The target was a VOC domain-containing protein from Bacillales.

Target sequence: MKLAFLYYPVTNLEDSLAFYRNTFGFEEAWREGEHTVALVLPNSDVRMLIEEDEQELSAGGVFLVDSVDAFYKEHKEYMTFVKEPLDIPPGRYAICRDISGNCLRIIDFSKEKATV

Starting nanobody, numbered sequentially along the chain: DVQLVESGGGLVQPGGSLRLSCAASGRTDLADIMGWFRQAPGKAREFVVAITRGGTTYDAVSLEGRFTISRDNAKNTVYLQINSLRPEDTAVYYCASKPRRLFSPIRDESKYDYWGQGTLVTVSS

Modelled complex:
């Protein structure tokens, strides 16, 4: 398991980008479409993802695993899954909760085999 | 702004095959993910298949591989091959597109930004 991203859902992408840039100097690393931007964090290789798409979801870490489906099969009997494994562009994605109710986002890159 | 134009719908016999096309124009950089949804009379619209610009495909498990999507990036066109047609495949087939987002569910119609007008496929009874 590896921390891949910090996820920060927002209601307005451009307003949030202006806020982070002007207040803290966080620069844009890359974009994906019109709704997702990765920001460079100071002294860290981990990117902060700002995404306009999910207004009710909380911020948190995104953890890379070898297989989201294997993770789900191993843990589904005793963990609450807010989102069961589903397809996203790079692979599979699930959201579960820890014992305190905090969201844990689990991702794999099982569908990125076309990149060489 | 992406414009999507479907073609290839029509009347077919059970057990037959049909090939649908969807051509994208305008801001085709916003059409990284392209896919097909369908709506049978009186039913909710449902996911059929999708394909990324890189060629990765996703299909509805319930369709058992009878629906094959392919893509010609040079023409900004996706094709849907429908084999072993059944009466329950009768529906309006919609082409849809969205930008690639890392966490955006592929199978969720609410995540697709641009839609075609639809093309009717009728499988004779």
């Amino acid at each position: 398991m590896k921390l891949a991203f910090l996820y920060y859902p927002v209601t307005n992408l451009e307003d949030s980008l202006a806020f982070y840039r002007n207040t803290f100097g966080f620069e844009e690393a890359w974009r994906e479409g019109e709704h997702t931007v990765a920001l460079v964090l100071p002294n860290s290789d981990v990117r902060m993802l700002i995404e306009e798409d999910e207004q009710e979801l909380s911020a948190g870490g995104v953890f890379l695993v070898d297989s989201v489906d294997a993770f789900y099969k191993e843990h589904k009997e005793y963990m609450t899954f807010v989102k069961e494994p589903l397809d996203i562009p790079p692979g599979r994605y699930a959201i579960c909760r820890d014992i305190s109710g905090n969201c844990l986002r689990i991702i794999d890159f099982s569908k990125e085999k076309a990149t060489v | 702004d992406v414009q999507l134009v479907e073609s290839g719908g029509g009347l077919v016999q059970p057990g037959g095959s049909l090939r649908l096309s969807c051509a994208a124009s305008g801001r085709t950089d916003l059409a990284d993910i392209m896919g097909w949804f369908r709506q049978a009379p009186g039913k909710a619209r449902e996911f059929v298949v999708a394909i990324t610009r890189g060629g990765t495909t996703y299909d509805a498990v319930s369709l058992e591989g009878r629906f094959t999507i392919s893509r010609d990036n040079a023409k900004n066109t996706v094709y849907l091959q429908i084999n072993s047609l059944r009466p329950e495949d009768t529906a309006v087939y919609y082409c849809a597109s969205k930008p690639r987002r890392l966490f955006s569910p592929i199978r969720d119609e609410s995540k697709y930004d641009y839609w075609g007008q639809g093309t009717l496929v009728t499988v004779s009874s």

All structures and mutational effects described here were predicted by computation, and none was measured experimentally.

## Candidate 1: position 58

Mutating Y to F at position 58, in the binder's CDR2, gave a design that ranked better and became the running best. The tyrosine had rested against target D87 and K111 and hydrogen-bonded to the backbone of P89. Phenylalanine gave up that bond but packed against all three residues, suggesting that the ring mattered more than its hydroxyl. Binder T57 also gained a backbone hydrogen bond to target K111, and L102 moved its backbone bond from target E32 to E51.

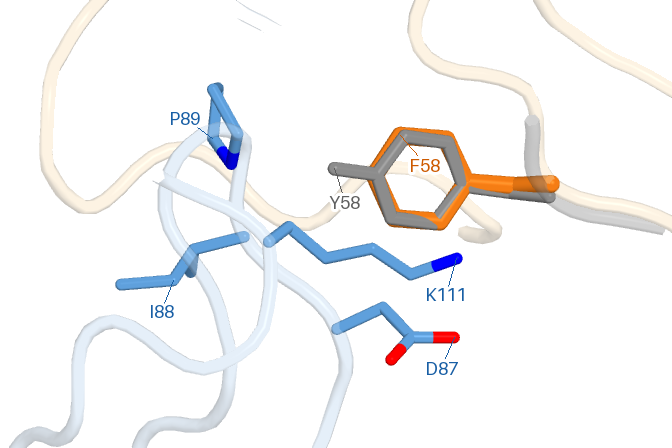
Y to F at position 58 beside target D87, P89 and K111, with the old side chain in gray, the new one in orange and target residues in blue. Each close-up shows one of several predicted models, with close polar atoms joined by dashes; the text goes by what most predictions agree on, which may be fewer bonds.

## Candidate 2: positions 99, 101 and 103

Three CDR3 mutations, P to E at position 99, R to Q at position 101 and F to P at position 103, together ranked far worse. No reliable binding pose emerged. Binder P99 and R101 had contacted target H35, while F103 had sat among target Y7, L49, V62, Y93 and I107. Proline may have filled that hydrophobic pocket poorly, but its effect was not isolated.

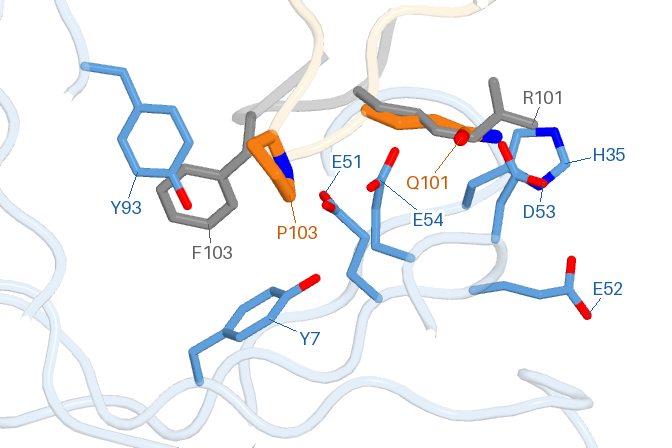
F to P at position 103 and R to Q at position 101, overlaid on the earlier pose near target Y7, H35, E51 and Y93.

## Candidate 3: position 99

On its own, P to E at position 99 ranked about the same, leaving the running best unchanged. Glutamate kept the proline's contact with target H35 and added a hydrogen bond to it, but brought a negative charge close to target E34. The two effects may have cancelled.

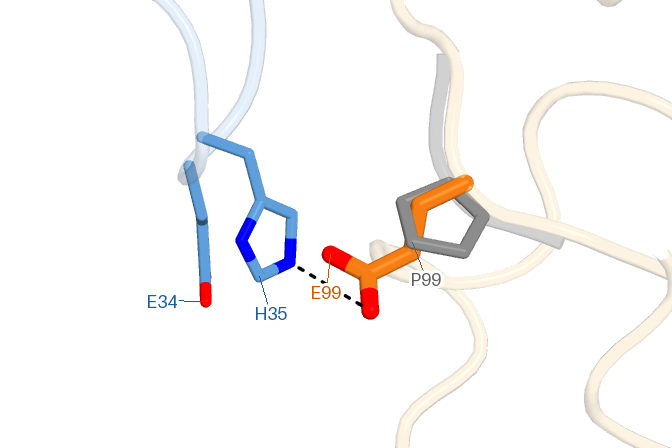
P to E at position 99 beside target E34 and H35.

## Candidate 4: positions 100, 103 and 104

The combination of R to N at position 100, F to L at position 103 and S to Y at position 104 ranked far worse. Asparagine replaced the salt bridge to target E32 with a hydrogen bond. Leucine reached target Y7 and Y93 but not the rest of the pocket, and tyrosine lay against target D53, whereas serine had only grazed D87 to P89. The lost charge pair was a plausible cost, although no single mutation could be blamed.

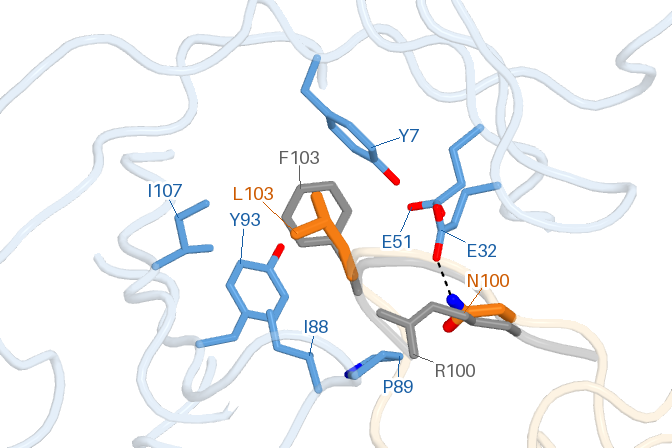
F to L at position 103 and R to N at position 100, with target Y7, E32, P89 and Y93.

## Candidate 5: positions 54, 105 and 111

A binder carrying G to F at position 54, P to L at position 105 and K to H at position 111 ranked far worse and could not be placed confidently. Binder G54 and K111 had made only marginal contact, and P105 had leaned on target L86. Glycine and proline often shape loops, so the damage may have been conformational.

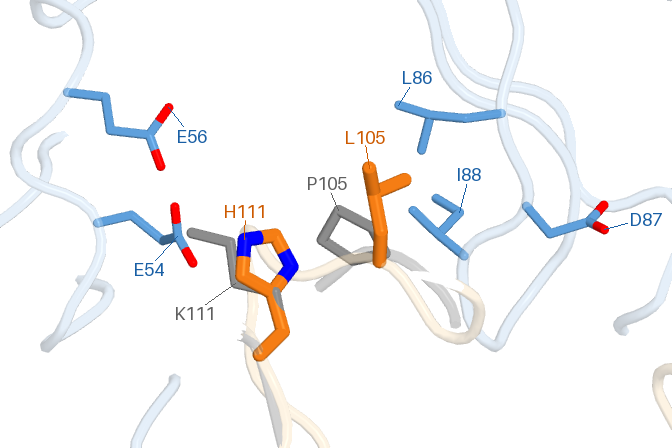
P to L at position 105 and K to H at position 111, superposed on the earlier pose near target E54, L86 and D87.

## Candidate 6: positions 33, 100 and 106

Introducing I to F at position 33, R to M at position 100 and I to E at position 106 ranked far worse, with no dependable pose. Binder I33, in CDR1, had scarcely reached target P89. Methionine could not reproduce the salt bridge to target E32, and glutamate put an acid where I106 had packed along target D87, I88 and P89. Either could have contributed.

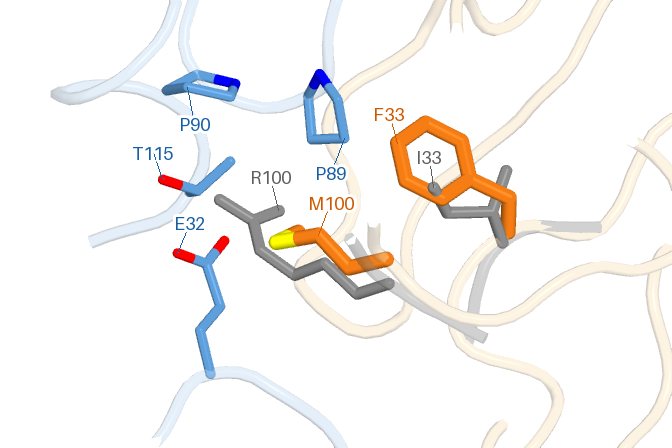
R to M at position 100 and I to F at position 33, overlaid on the earlier pose near target E32, P89 and P90.

## Candidate 7: position 58

The mutation F to N at position 58 ranked worse. Asparagine still touched target D87 but lost P89 and K111. A small polar group presumably could not cover the proline ring and the lysine's aliphatic stem as phenylalanine had.

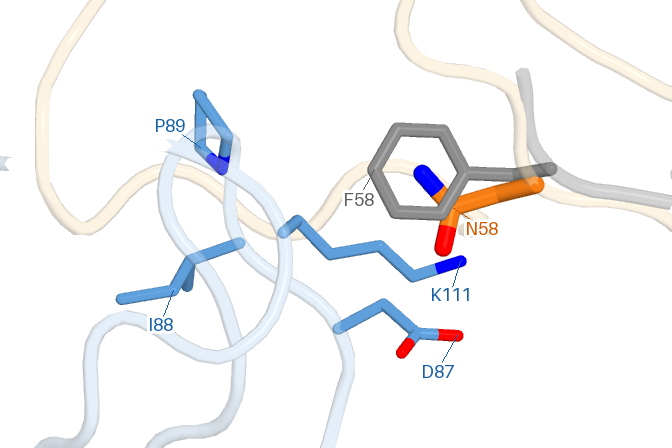
F to N at position 58 beside target D87, P89 and K111.

## Candidate 8: position 103

With F to Y at position 103, the design ranked far worse. Tyrosine retained target Y7, V62 and Y93 but lost L49 and I107. The added hydroxyl probably fitted badly in this largely nonpolar pocket, displacing the ring.

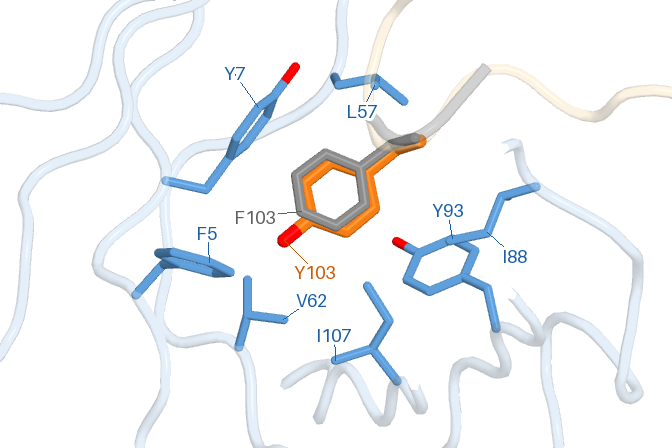
F to Y at position 103 among target Y7, V62, Y93 and I107.

## Candidate 9: positions 57, 100 and 105

Together, T to S at position 57, R to L at position 100 and P to F at position 105 ranked far worse, and the pose became uncertain. Serine could in principle have kept the backbone bond to target K111. Losing the charge opposite target E32 or the proline against L86 seemed likelier causes, though neither was tested alone.

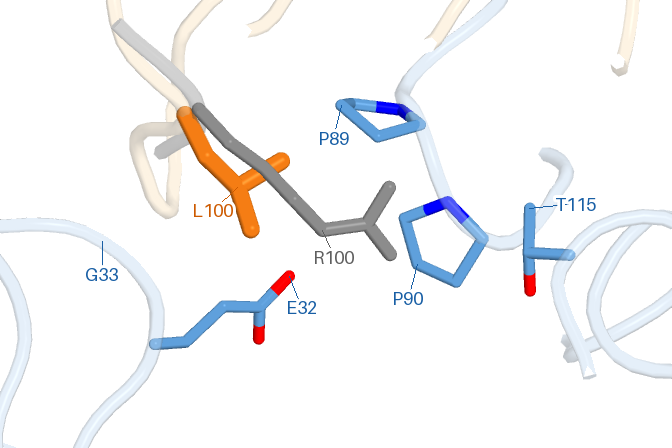
R to L at position 100, superposed on the earlier pose near target E32, G33 and P89.

## Candidate 10: position 99

Changing P to Y at position 99 ranked worse. Like proline, tyrosine packed against target H35, so its bulk brought no new partner. The contacts did not explain the decline.

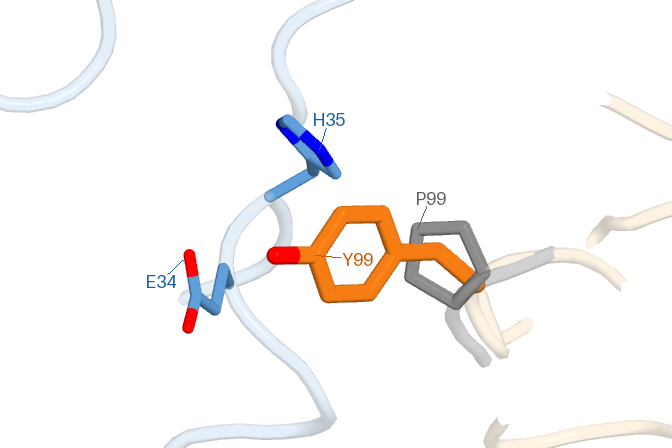
P to Y at position 99 next to target E34 and H35.

## Candidate 11: positions 56, 99 and 104

The set of T to N at position 56, P to E at position 99 and S to F at position 104 ranked better, and all three were carried into the running best. Threonine had simply packed on target K111. Asparagine kept that contact and hydrogen-bonded to target E112 and the backbones of P89 and K111, as an amide able to both donate and accept can. Glutamate bonded to target H35 and the backbone of E34, despite the nearby like charge.

Phenylalanine, unlike serine, packed on target P89, as binder T52 now did, while binder R100 lost P89 and P105 lost L86. Since the glutamate alone had been neutral, the gain probably involved position 56 or 104, but the two could not be separated.

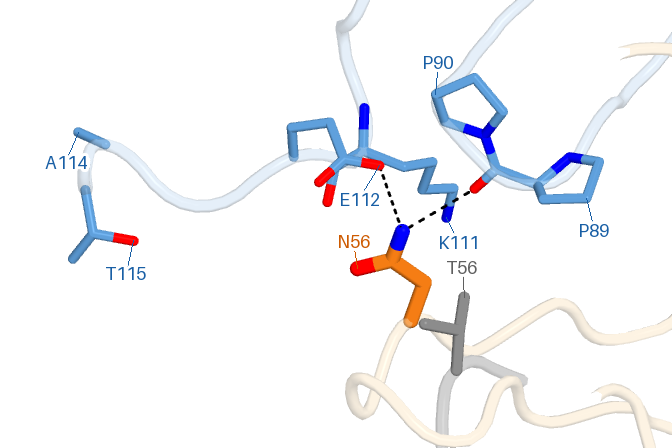
T to N at position 56 with target P89, K111 and E112.

## Candidate 12: position 103

Applied alone, F to L at position 103 ranked better and became the running best. Leucine kept target Y7 and Y93 while releasing L49, V62 and I107, and binder R101 lost its hold on target H35. These losses did not account for the improvement, though a smaller nonpolar group may have fitted with less strain. The same mutation had appeared in candidate 4, whose poor rank therefore probably reflected its other mutations or its different background.

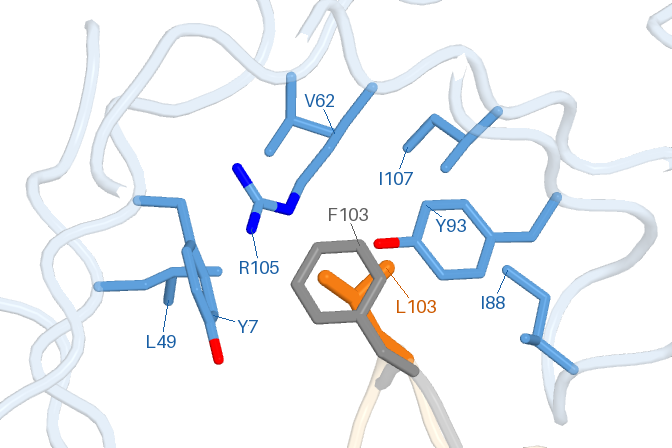
F to L at position 103 among target Y7, L49, V62, Y93 and I107.

## Candidate 13: position 103

The design with L to Y at position 103 ranked far worse. No trustworthy pose replaced the one in which leucine had met target Y7 and Y93. Tyrosine had now fared badly against both phenylalanine and leucine, supporting the inference that the pocket disfavored its hydroxyl.

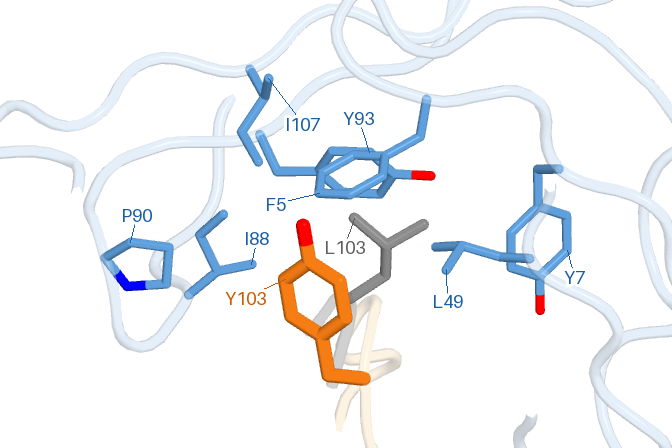
L to Y at position 103 near target Y7, L49, Y93 and I107.

## Candidate 14: positions 58, 99 and 107

Combining F to I at position 58, E to N at position 99 and R to K at position 107 ranked far worse. Isoleucine held target D87 and K111 but lost P89, as did binder T52 and N56. Asparagine at 99 touched only target G33, forfeiting the hydrogen bonds to E34 and H35. Lysine preserved the salt bridge to target D87, which made the other two mutations the likelier causes.

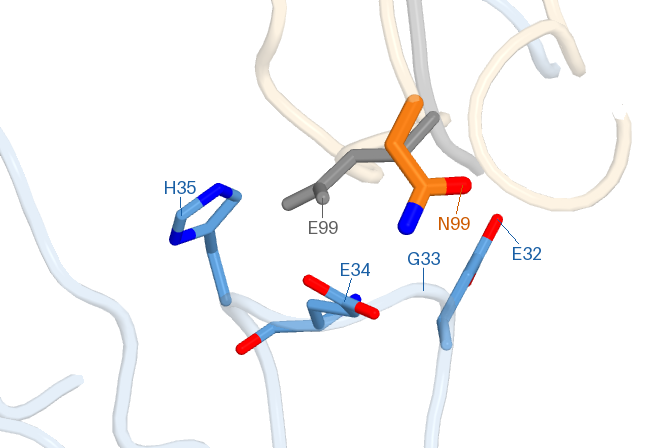
E to N at position 99 beside target G33, E34 and H35.

## Candidate 15: position 102

Substituting L to Y at position 102 ranked far worse. Tyrosine kept target F5 and P90 and reached F109, but the backbone hydrogen bond to E32 disappeared. Binder R101 also lost the salt bridge it made to target E51 in the running best, and L30 left target E34. The larger ring apparently pushed the loop out of position.

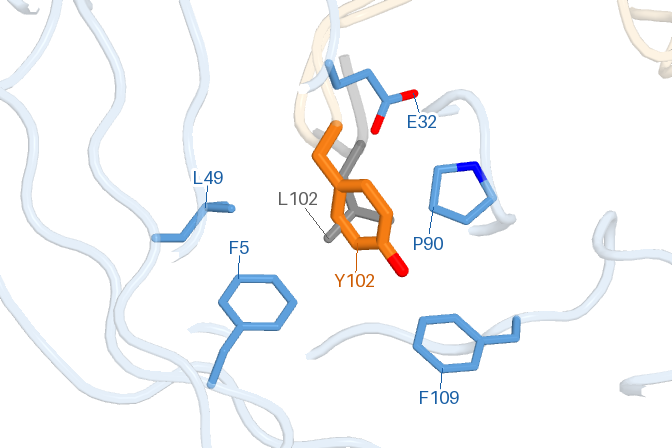
L to Y at position 102 among target F5, E32, P90 and F109.

## Candidate 16: positions 100, 106 and 107

The mutations R to Y at position 100, I to W at position 106 and R to A at position 107 jointly ranked far worse and yielded no credible pose. They removed the charges that had paired with target E32 and D87. They also put a bulky ring where binder I106 had lain closely along target D87 to P89, bonded backbone to backbone with D87. Their individual costs remained unknown.

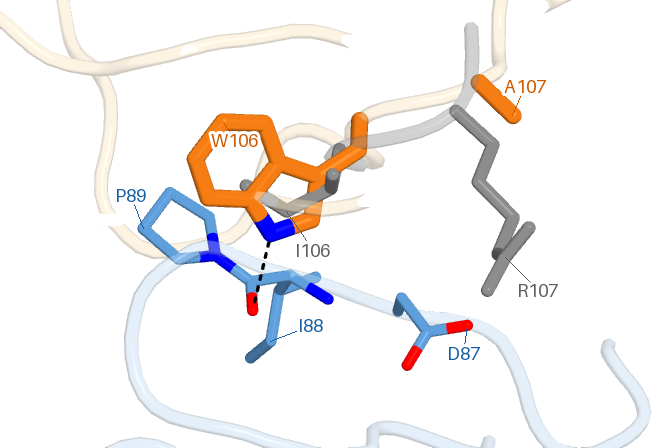
I to W at position 106 and R to A at position 107, with target D87, I88 and P89.

## Candidate 17: position 101

Exchanging R to L at position 101 ranked far worse. Arginine had packed against target E51 and formed a salt bridge with it, whereas leucine only brushed E32, T36, E51 and P89. Binder L30 also lost target E34, and E99 lost its bond to the H35 backbone. This acidic patch appeared to need a long, positively charged partner.

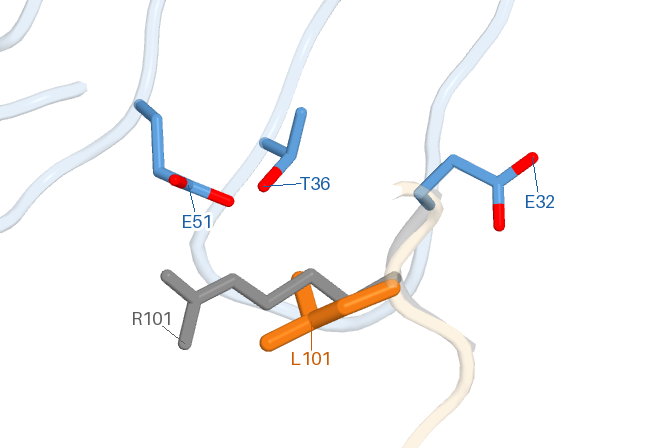
R to L at position 101 near target E32, T36 and E51.

## The final design and the target's preferences

The best design overall was candidate 12, which ranked far better than the start and had a confidently predicted interface. It carried T to N at position 56, Y to F at position 58, P to E at position 99, F to L at position 103 and S to F at position 104.

Final sequence: DVQLVESGGGLVQPGGSLRLSCAASGRTDLADIMGWFRQAPGKAREFVVAITRGGNTFDAVSLEGRFTISRDNAKNTVYLQINSLRPEDTAVYYCASKERRLLFPIRDESKYDYWGQGTLVTVSS

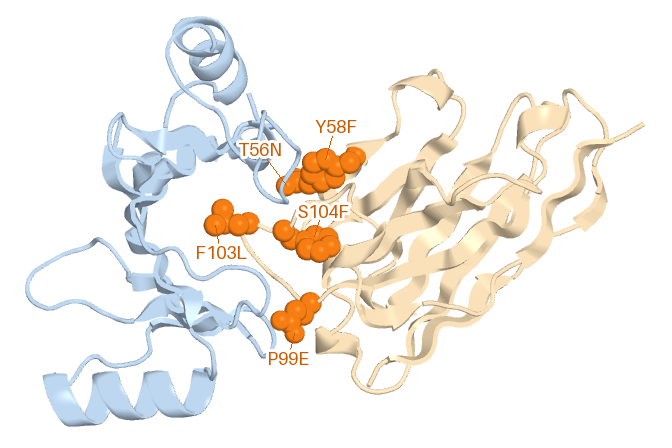
The final complex, with the target in pale blue, the binder in pale orange and the side chains that differ from the start as orange spheres.

The predictions favored a CDR3 that met the target's acids with positive charge and its hydrophobic pocket with modest nonpolar side chains. Binder R101 paired with target E51, R100 with E32 and R107 with D87, although only R101 was tested alone. Leucine was preferred at position 102, against target F5 and P90, and at position 103, against Y7 and Y93.

Around target D87 to P89 and K111, the predictions favored phenylalanine at binder position 58 and, as part of a combination, hydrogen-bonding N56 and nonpolar F104. Binder I106 stayed along this loop, and glutamate was tolerated at position 99. They disfavored tyrosine at positions 99, 102 and 103, a small polar residue at 58 and a hydrophobic replacement for R101. Every combination that replaced R100, P105 or I106 also ranked far worse.